# Designing a minibinder for the edge of a viral ACT domain

A strand at a protein's surface poses a double chemical problem. Its backbone offers hydrogen bonds only to a well-aligned partner, while its side chains mix greasy and charged groups that need different neighbors. Here a 73-residue minibinder faces such a site on an ACT domain-containing protein from unclassified Klosneuvirinae.

Target sequence: MEKPIVKRREQYSFKTDQNTLVDIFQQFAVNSPKVNIVAVVSKYKNPCVSVILVVGPDENDSPVINKIAENIFDNYNIFYAKNTILDVLNIQVITDTPGAYLAFYKPLVQNGIKVLNSYLGEAAAGQVLSAFFDVGACSLNEAEKILEKVS

Starting binder: SNVKSLSAKVERDDDNIYLAEMYPNIDGEDLDVEFYWFDGEVEHHYKGLTITVTKKDGIIRIKLDGKEVVIEL

Computed backbone of the complex, before any changes:
């Protein structure tokens, strides 16, 4: 079956300084269970970094792992946003490799879905390429259906 | 944590994208928090506190620990 697998994940967004971000990621790595970073985007603007982050097991949302990450954020006094986004698994097995991301992004745009944030991440032992789409809560159901129909 | 004050402003950045600027005072510390969100609801978290931002019927409500800012669009 070459149907896309679309899942819901939690996205974290926050600002901090680079040294604090290092400390947070070190805590992710040493925790038991460890907090895997599924995707991270950071943008430096002195003296802060803006971070967008997805954590957990590579292929599935994990409320347990999410809560561990949230507790670590709290210990470092991080002011963070949390919202539900769409995770399209295995995008390269669905479409031509050079156009895999576009195959999902294009129909969202053509259907009037605005994408506030989008990025790629690896999952499942490097054999899975995920595309993440932050479309907002009101567009989640419509965007999910659009993404699931990509062939 | 003790929330001493909350003020905020919101402006429309696109059809259904909003920019919120929030200024809570928590335990005597003045914070300046800026984020974009889509229509509906979003949560921000700090030291176990939750700031909830919602839009319903043309009214934006920002809630934190019993304090509320109401903005009419």
């Amino acid at each position: 079956m070459e149907k896309p697998i679309v899942k819901r994940r939690e996205q974290y967004s926050f600002k901090t300084d680079q040294n604090t971000l290092v400390d947070i990621f070190q805590q992710f790595a040493v925790n038991s269970p460890k907090v895997n970073i599924v995707a991270v985007v950071s943008k430096y603007k002195n003296p802060c970094v803006s971070v967008i982050l997805v954590v957990g097991p590579d292929e599935n949302d994990s409320p347990v792992i999410n809560k561990i990450a949230e507790n670590i954020f709290d210990n470092y006094n991080i002011f963070y946003a949390k919202n539900t986004i769409l995770d399209v698994l295995n995008i390269q097995v669905i479409t031509d490799t050079p156009g895999a991301y576009l195959a999902f992004y294009k129909p969202l745009v053509q259907n009037g879905i605005k994408v506030l944030n989008s990025y790629l991440g690896e999952a499942a032992a490097g054999q899975v390429l995920s595309a993440f789409f932050d479309v907002g809560a009101c567009s989640l159901n419509e965007a999910e259906k659009i993404l699931e129909k990509v062939s | 944590s003790n929330v001493k004050s909350l003020s905020a402003k919101v402006e429309r950045d696109d059809d259904n994208i909003y920019l919120a600027e929030m200024y809570p005072n928590i335990d005597g510390e003045d914070l300046d928090v800026e984020f974009y969100w889509f229509d509906g609801e979003v949560e921000h978290h700090y030291k176990g506190l939750t700031i909830t931002v919602t839009k319903k019927d043309g009214i934006i409500r920002i809630k934190l620990d019993g304090k509320e800012v109401v903005i009419e669009l």

All structures and effects come from computational prediction, and none has been confirmed by experiment.

Initially, binder Glu43 and His45 pair through their backbones with target Lys82 and Tyr80, and several binder side chains surround target Phe79. Mutations are always in the binder, and residues numbered above 73 always belong to the target. Each variant is made from and compared with the baseline, the best design so far.

## p.Leu31Glu + p.Glu43Tyr + p.Tyr46Phe

Leu31 rests on target Phe79, Glu43 pairs with Lys82, and Tyr46 lies against Asn77 and Phe79. What happens when all three change?

Result: The variant is predicted to diminish binding and is not carried forward. It has no reliable docked arrangement. A charge beside Phe79 could be costly, but the mutations cannot be separated.

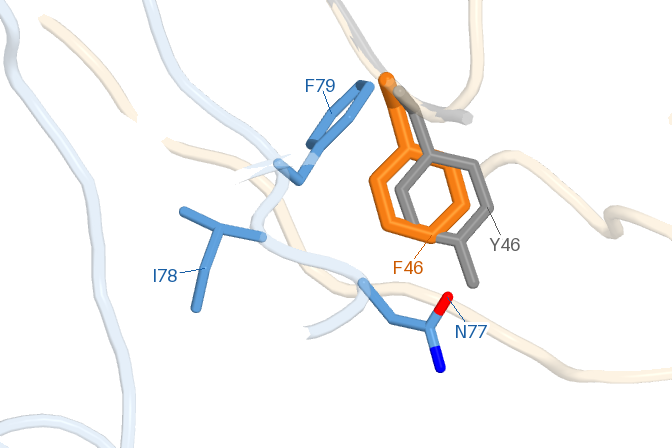
p.Tyr46Phe beside target Asn77, Ile78 and Phe79, with the old side chain gray, the new one orange and target residues blue. In every panel, a dashed line is a polar contact in that particular model; the discussion ignores those that don't recur across predictions.

## p.Ile17Val + p.Phe38Ala

Strand residue Ile17 grazes target Lys114, while loop residue Phe38 covers Lys114, Leu116 and Asp134 through Gly136. How do smaller side chains fare?

Result: The calculation favors the pair, which becomes the baseline. Ala38 retains only Leu116, but Val17 now packs against Lys114 and Leu116. Binder Asp39 reaches Cys138, and Tyr36 loses its packing on Leu116. Removing bulk may let the binder settle differently.

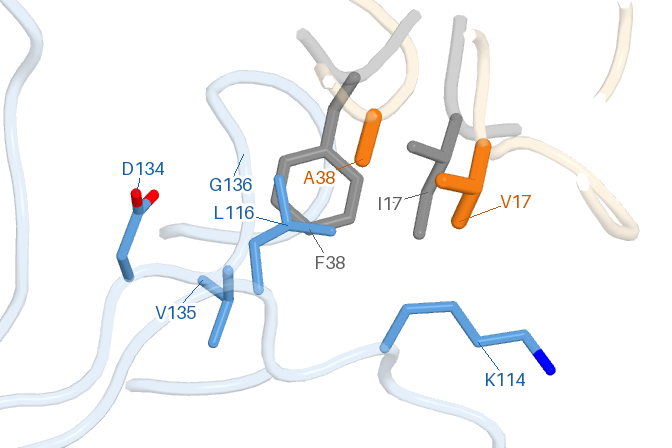
p.Phe38Ala and p.Ile17Val with target Lys114, Leu116 and Asp134 through Gly136.

## p.Asp32Ser

Asp32, in the binder's third strand, has no lasting target contact. Does removing its charge matter?

Result: Serine is predicted to boost binding and is kept. It makes no steady contact either, so the effect seems indirect. Binder Glu34 gains a salt bridge to target Lys15 and Tyr36 meets Ala81, while binder Asp14 loses its bridge to Lys114 and Val17 loses its packing.

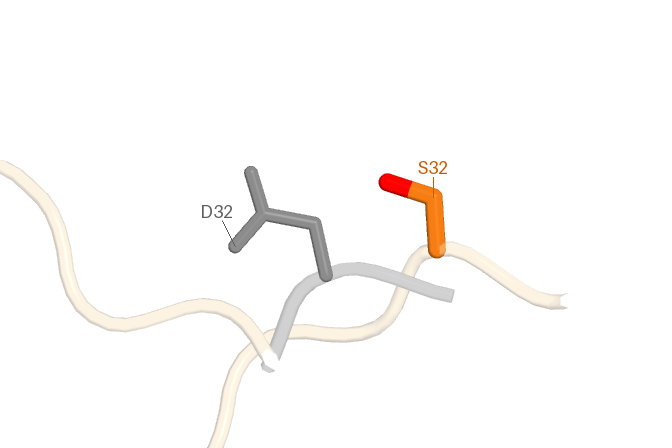
p.Asp32Ser, with no target residue near enough to draw.

## p.Val33Ser + p.Val42Ile

Val33 touches target Phe79, and Val42, on the pairing strand, skims Ala81 and Lys82. What follows from making one polar and the other longer?

Result: This variant is favored by the calculation and takes over as baseline. Ser33 still touches Phe79, and Ile42 reaches Asn83, plausibly thanks to its extra carbon. The Asp14 bridge and Val17 packing return, although binder Met22 and Tyr36 lose their hold on Phe79 and Ala81, respectively.

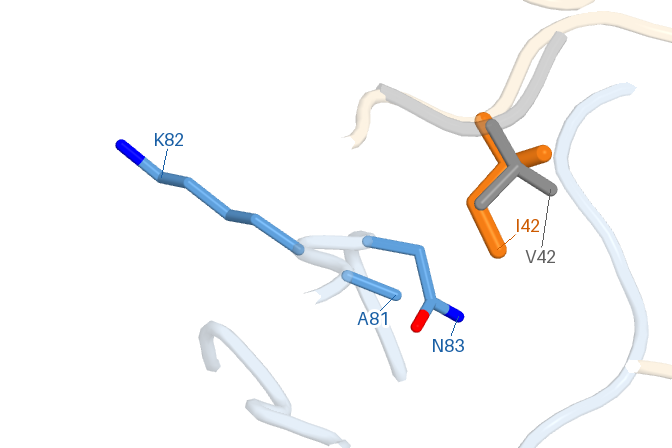
p.Val42Ile beside target Ala81, Lys82 and Asn83.

## p.Glu34Tyr + p.Tyr36Glu + p.Ile42Leu

Glu34 forms a salt bridge with target Lys15, Tyr36 brushes Leu116, and Ile42 contacts Asn83. Can acid and ring trade places while isoleucine becomes its isomer?

Result: Predicted binding is greatly diminished, so the baseline stands. Leu42 keeps Asn83, but neither Tyr34 nor Glu36 engages the target. The Asp14 bridge to Lys114 also disappears, and losing both ion pairs may explain the drop.

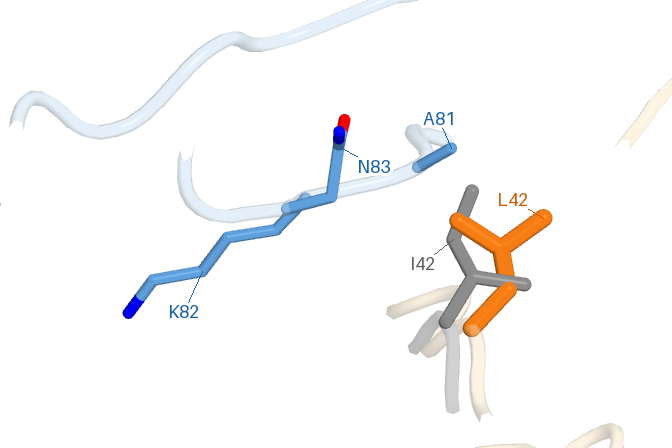
p.Ile42Leu beside target Ala81, Lys82 and Asn83.

## p.Asp39Leu

Loop residue Asp39 leans on target Cys138. Would a hydrocarbon side chain suit this neighbor?

Result: The calculation disfavors leucine, and it is set aside. Leu39 packs on Cys138 and adds a backbone hydrogen bond to it, so the contacts do not explain the decline.

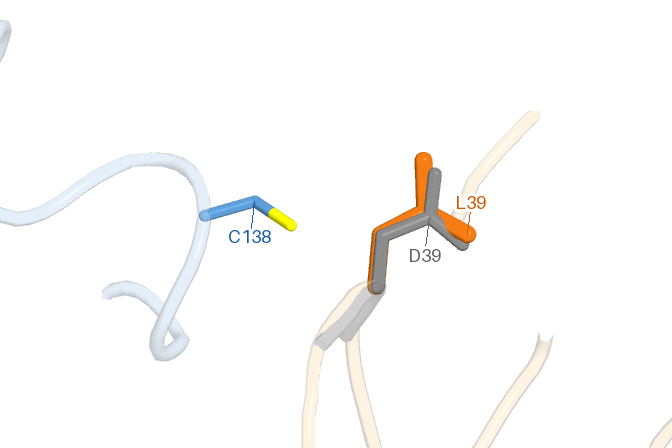
p.Asp39Leu next to target Cys138.

## p.Trp37Ile

Trp37, in the third strand, makes only glancing contact with target Leu116. What does replacing its large ring do?

Result: The mutation is predicted to boost binding and joins the baseline. Ile37 has no steady target contact. Its β-branched shape may suit the strand, but nothing at the interface accounts for the gain.

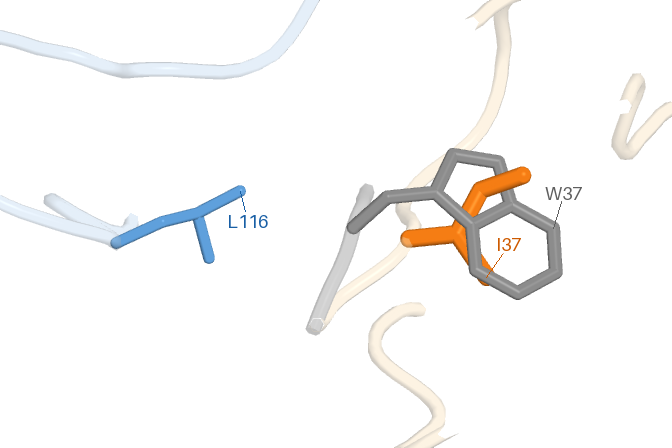
p.Trp37Ile near target Leu116.

## p.Ile42Asp + p.Tyr46His

Ile42 now packs against target Ala81 and Asn83, and Tyr46 spans Asn77, Ile78 and Phe79. How does the pairing strand respond to smaller, more polar residues?

Result: The pair is strongly disfavored by the calculation and dropped. Asp42 only grazes Asn83, and His46 keeps Asn77 and Phe79 but misses Ile78. Reduced packing at either position could be responsible.

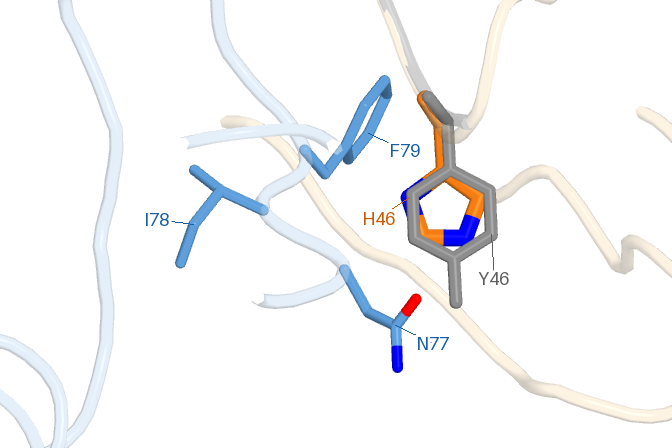
p.Tyr46His against target Asn77, Ile78 and Phe79.

## p.Tyr46Lys

Tyr46 lays its ring along target Asn77, Ile78 and Phe79. What if a flexible hydrogen-bond donor takes its place?

Result: Lysine is predicted to diminish binding, so tyrosine stays. Lys46 hydrogen-bonds to Asn77, including its backbone, and still touches Phe79, while binder Lys47 gains a backbone hydrogen bond to Asp74. Yet the Ile78 contact goes, as does Ser33's with Phe79. The new bonds apparently cannot repay the lost packing.

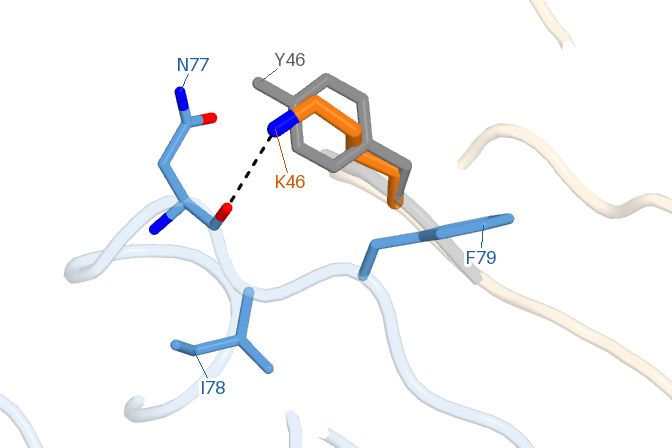
p.Tyr46Lys against target Asn77, Ile78 and Phe79.

## p.Asp39Leu + p.Lys55His + p.Leu64Ala

In the current baseline, Asp39 both packs on target Cys138 and bonds to its backbone. Strand residues Lys55 and Leu64 have no steady target contacts. How does leucine at 39 fare in this company?

Result: The calculation favors the trio, and all three are carried forward. Leu39 keeps the same contacts, while His55 and Ala64 make none, leaving the gain unexplained. Since leucine alone was disfavored earlier, its companions or the intervening p.Trp37Ile may matter.

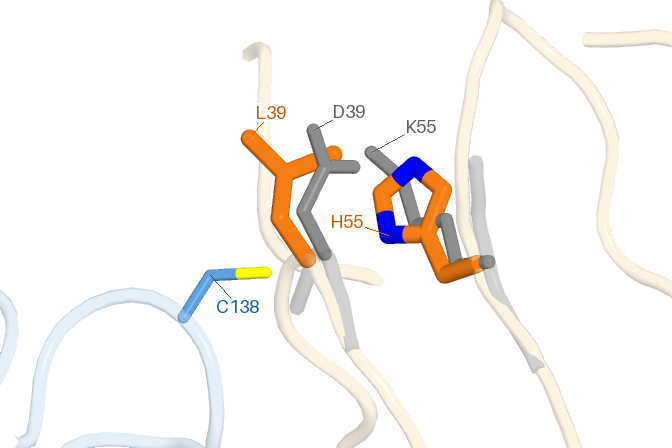
p.Asp39Leu and p.Lys55His, with target Cys138.

## p.Val17Trp + p.Ser32Trp + p.Ala38Ser + p.His45Trp

Val17 packs on target Lys114 and Leu116, Ser32 now hydrogen-bonds to target Lys15, Ala38 skims Leu116 and Gly136, and His45 pairs with Tyr80. What do three tryptophans and a serine bring?

Result: They are predicted to diminish binding sharply and are discarded. The binder finds no dependable placement. Crowding is plausible, though no single mutation can be blamed.

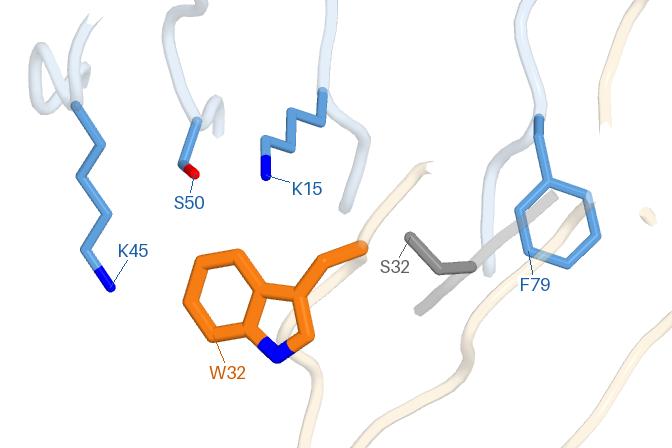
p.Ser32Trp with target Lys15, Lys45, Ser50 and Phe79.

## p.Pro24Lys

Pro24, in the second strand, sits against target Phe79. Can lysine's long chain serve there?

Result: The calculation strongly disfavors it, and proline remains. Lys24 still touches Phe79, and binder Met22 joins it, but Ser32 loses target Lys15 and Tyr46 loses Ile78. A long, charged residue may unsettle the cluster around the ring.

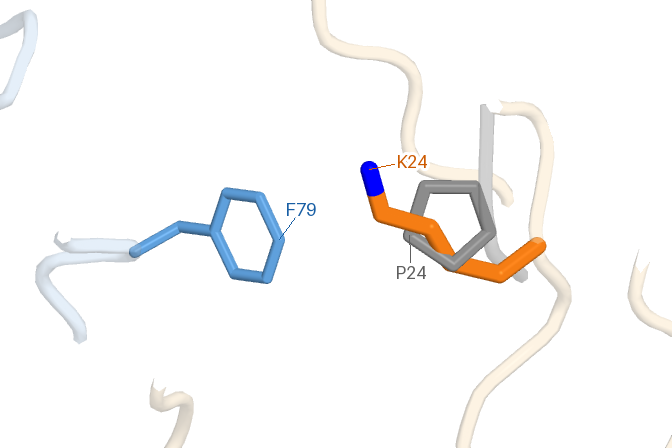
p.Pro24Lys beside target Phe79.

## p.Glu43Met + p.Tyr46Asn + p.Gly48Pro

Glu43 pairs with target Lys82, Tyr46 covers Asn77 through Phe79, and loop residue Gly48 lies at the fringe of Asp74. What happens when this strand and loop change together?

Result: Predicted binding is much diminished, and the baseline holds. No trustworthy complex emerges. Asparagine removes the ring and proline restricts the backbone, either of which might disrupt docking.

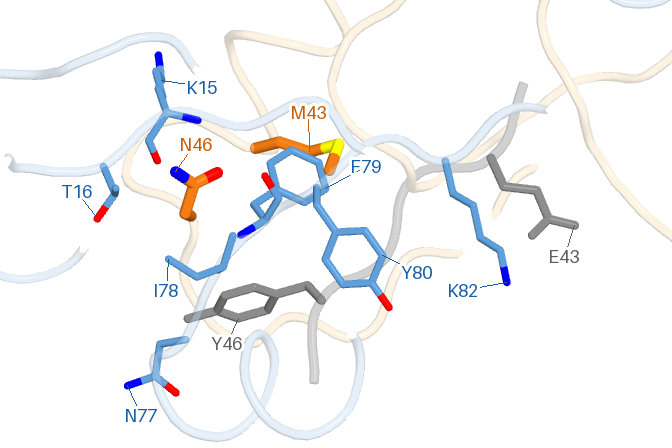
p.Tyr46Asn and p.Glu43Met, overlaid on the baseline's pose, near target Lys15, Asn77 through Tyr80, and Lys82.

## p.Pro24Phe + p.Leu31Ser + p.Ile42Val + p.Tyr46Lys

Pro24, Leu31 and Tyr46 all touch target Phe79, while Ile42 contacts Ala81 and Asn83. How does a ring at 24 combine with less hydrophobic bulk elsewhere?

Result: This set is heavily disfavored by the calculation and goes no further. Phe24 and binder Met22 contact Phe79, but Ser31 lets go, Val42 loses Asn83, and Lys46 loses Ile78. The contacts of Val17 and Ser32 vanish too. One added ring probably cannot offset such widespread losses.

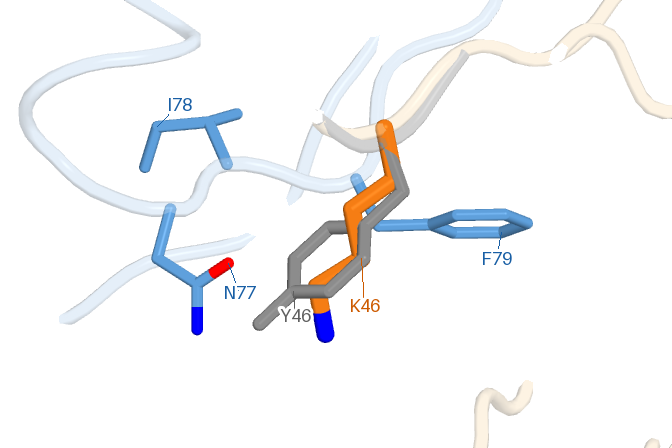
p.Tyr46Lys alongside target Asn77, Ile78 and Phe79.

## p.His45Ile + p.Ile51Val

His45 packs on target Tyr80 and pairs with its backbone, while Ile51 reaches Phe79 from the fifth strand. What do these β-branched replacements change?

Result: Predicted binding is essentially unchanged, and the baseline is retained. Ile45 preserves both interactions, suggesting that histidine is not essential. Val51 hardly reaches Phe79, perhaps offset by new contacts from binder Met22 to Phe79, His44 to Tyr80 and Lys47 to Asn77.

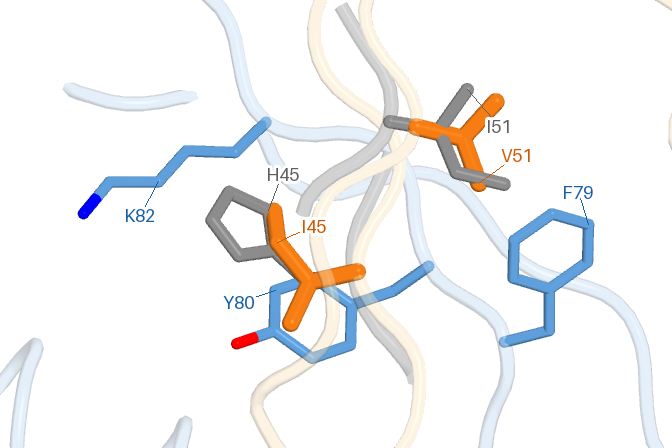
p.His45Ile and p.Ile51Val with target Phe79, Tyr80 and Lys82.

## p.Asn2Thr + p.Pro24Val + p.Tyr46Phe + p.Arg61Thr

Asn2 and Arg61 have no steady target contacts, Pro24 touches target Phe79, and Tyr46 spans Asn77 through Phe79. How do two threonines, a valine and the loss of a hydroxyl add up?

Result: Together they are predicted to boost binding and form the new baseline. Val24 and Phe46 preserve their predecessors' packing, the threonines make no steady contact, and binder Lys47 gains a hydrogen bond to Asn77. Valine may suit the strand and phenylalanine the greasy patch, but no mutation is isolated.

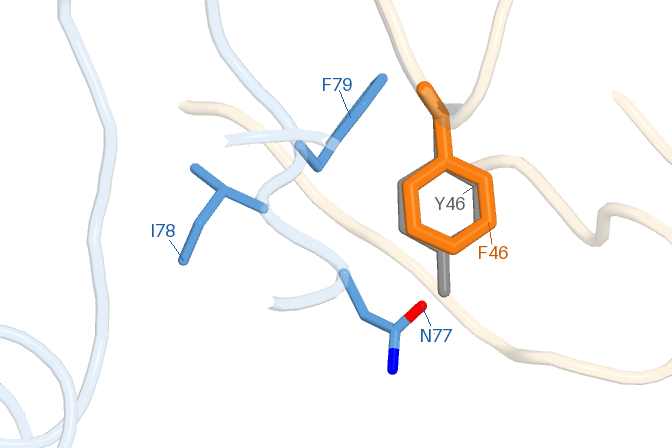
p.Tyr46Phe against target Asn77, Ile78 and Phe79.

## p.Leu39Glu + p.Phe46Met

Leu39 packs on target Cys138 and bonds to its backbone, and Phe46 covers Asn77 through Phe79. Can an acid and a flexible hydrophobic chain stand in?

Result: The calculation disfavors the pair by a wide margin, so neither is kept. Glu39 maintains both interactions, whereas Met46 loses Ile78. That points tentatively to the missing ring, though the added charge may contribute.

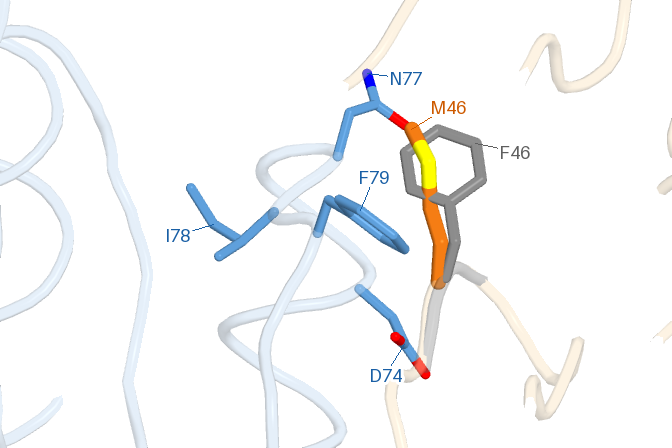
p.Phe46Met with target Asp74, Asn77, Ile78 and Phe79.

## p.Phe46Gln

Phe46 packs on target Asn77, Ile78 and Phe79. How does a neutral amide compare?

Result: Glutamine is predicted to diminish binding and is not adopted. Gln46 hydrogen-bonds to the Asn77 backbone and touches Phe79, and binder Lys47 packs on Asp74, but Ile78 is released. As with lysine, polar bonding seems a poor exchange for broad packing.

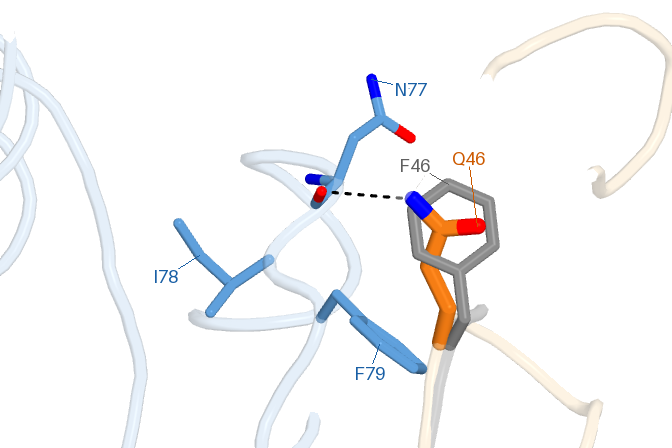
p.Phe46Gln against target Asn77, Ile78 and Phe79.

## p.Gly40Gln

Loop residue Gly40 just brushes target Ala137 and Cys138. What does adding a side chain do here?

Result: The mutation is strongly disfavored by the calculation, and glycine stays. Gln40 merely grazes Leu116, Asp134, Gly136 and Ala137, while binder Ile42 loses Asn83 and Lys47 loses its backbone bond to Asp74. The loop may need glycine's small size or flexibility to seat the adjoining strand.

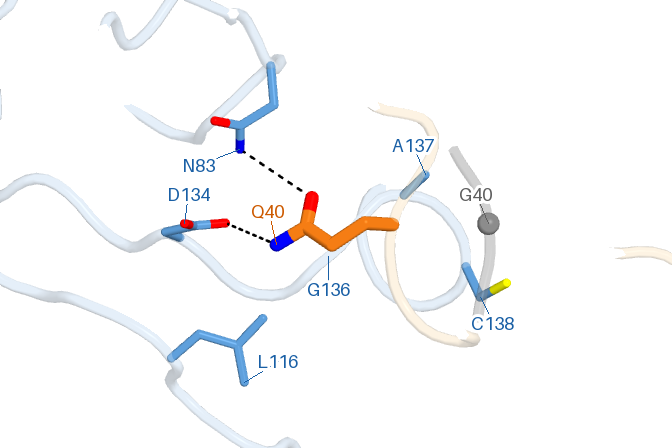
p.Gly40Gln among target Asn83, Leu116, Asp134 and Gly136 through Cys138.

## What this target wants from a binder

The best design is the baseline established by p.Asn2Thr + p.Pro24Val + p.Tyr46Phe + p.Arg61Thr. The calculation favors it greatly over the start and models its interface with confidence.

Final binder: STVKSLSAKVERDDDNVYLAEMYVNIDGEDLSSEFYIALGEIEHHFKGLTITVTHKDGIITIKADGKEVVIEL

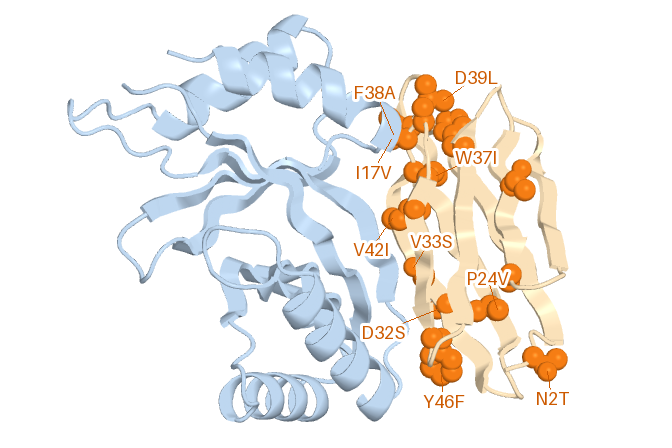
The whole final complex, with the target pale blue, the binder pale orange and side chains that differ from the start as orange spheres.

The predictions favor a binder strand whose positions 43 and 45 pair with the backbone of target Lys82 and Tyr80. Beside it, binder Met22, Val24, Leu31, Ser33, His44, Phe46 and Ile51 form a mostly nonpolar cradle for target Phe79. Position 46 does best with phenylalanine or tyrosine, which can also reach Ile78, and isoleucine at 42 covers Ala81 and Asn83.

Around this core, the favored design has compact residues at 17 and 38 near target Leu116, glycine at 40, and a backbone bond from 39 to target Cys138. Polar anchors link binder Asp14 to target Lys114, Ser32 to target Lys15, and Lys47 to target Asp74 and Asn77.

The calculation argues against lysine at 24, glutamine at 40, and trading the ring at 46 for hydrogen bonds. Less certainly, because those mutations came in groups, it discourages polar residues at 31, an acid at 42, giving up the salt bridges, and crowding the interface with tryptophans.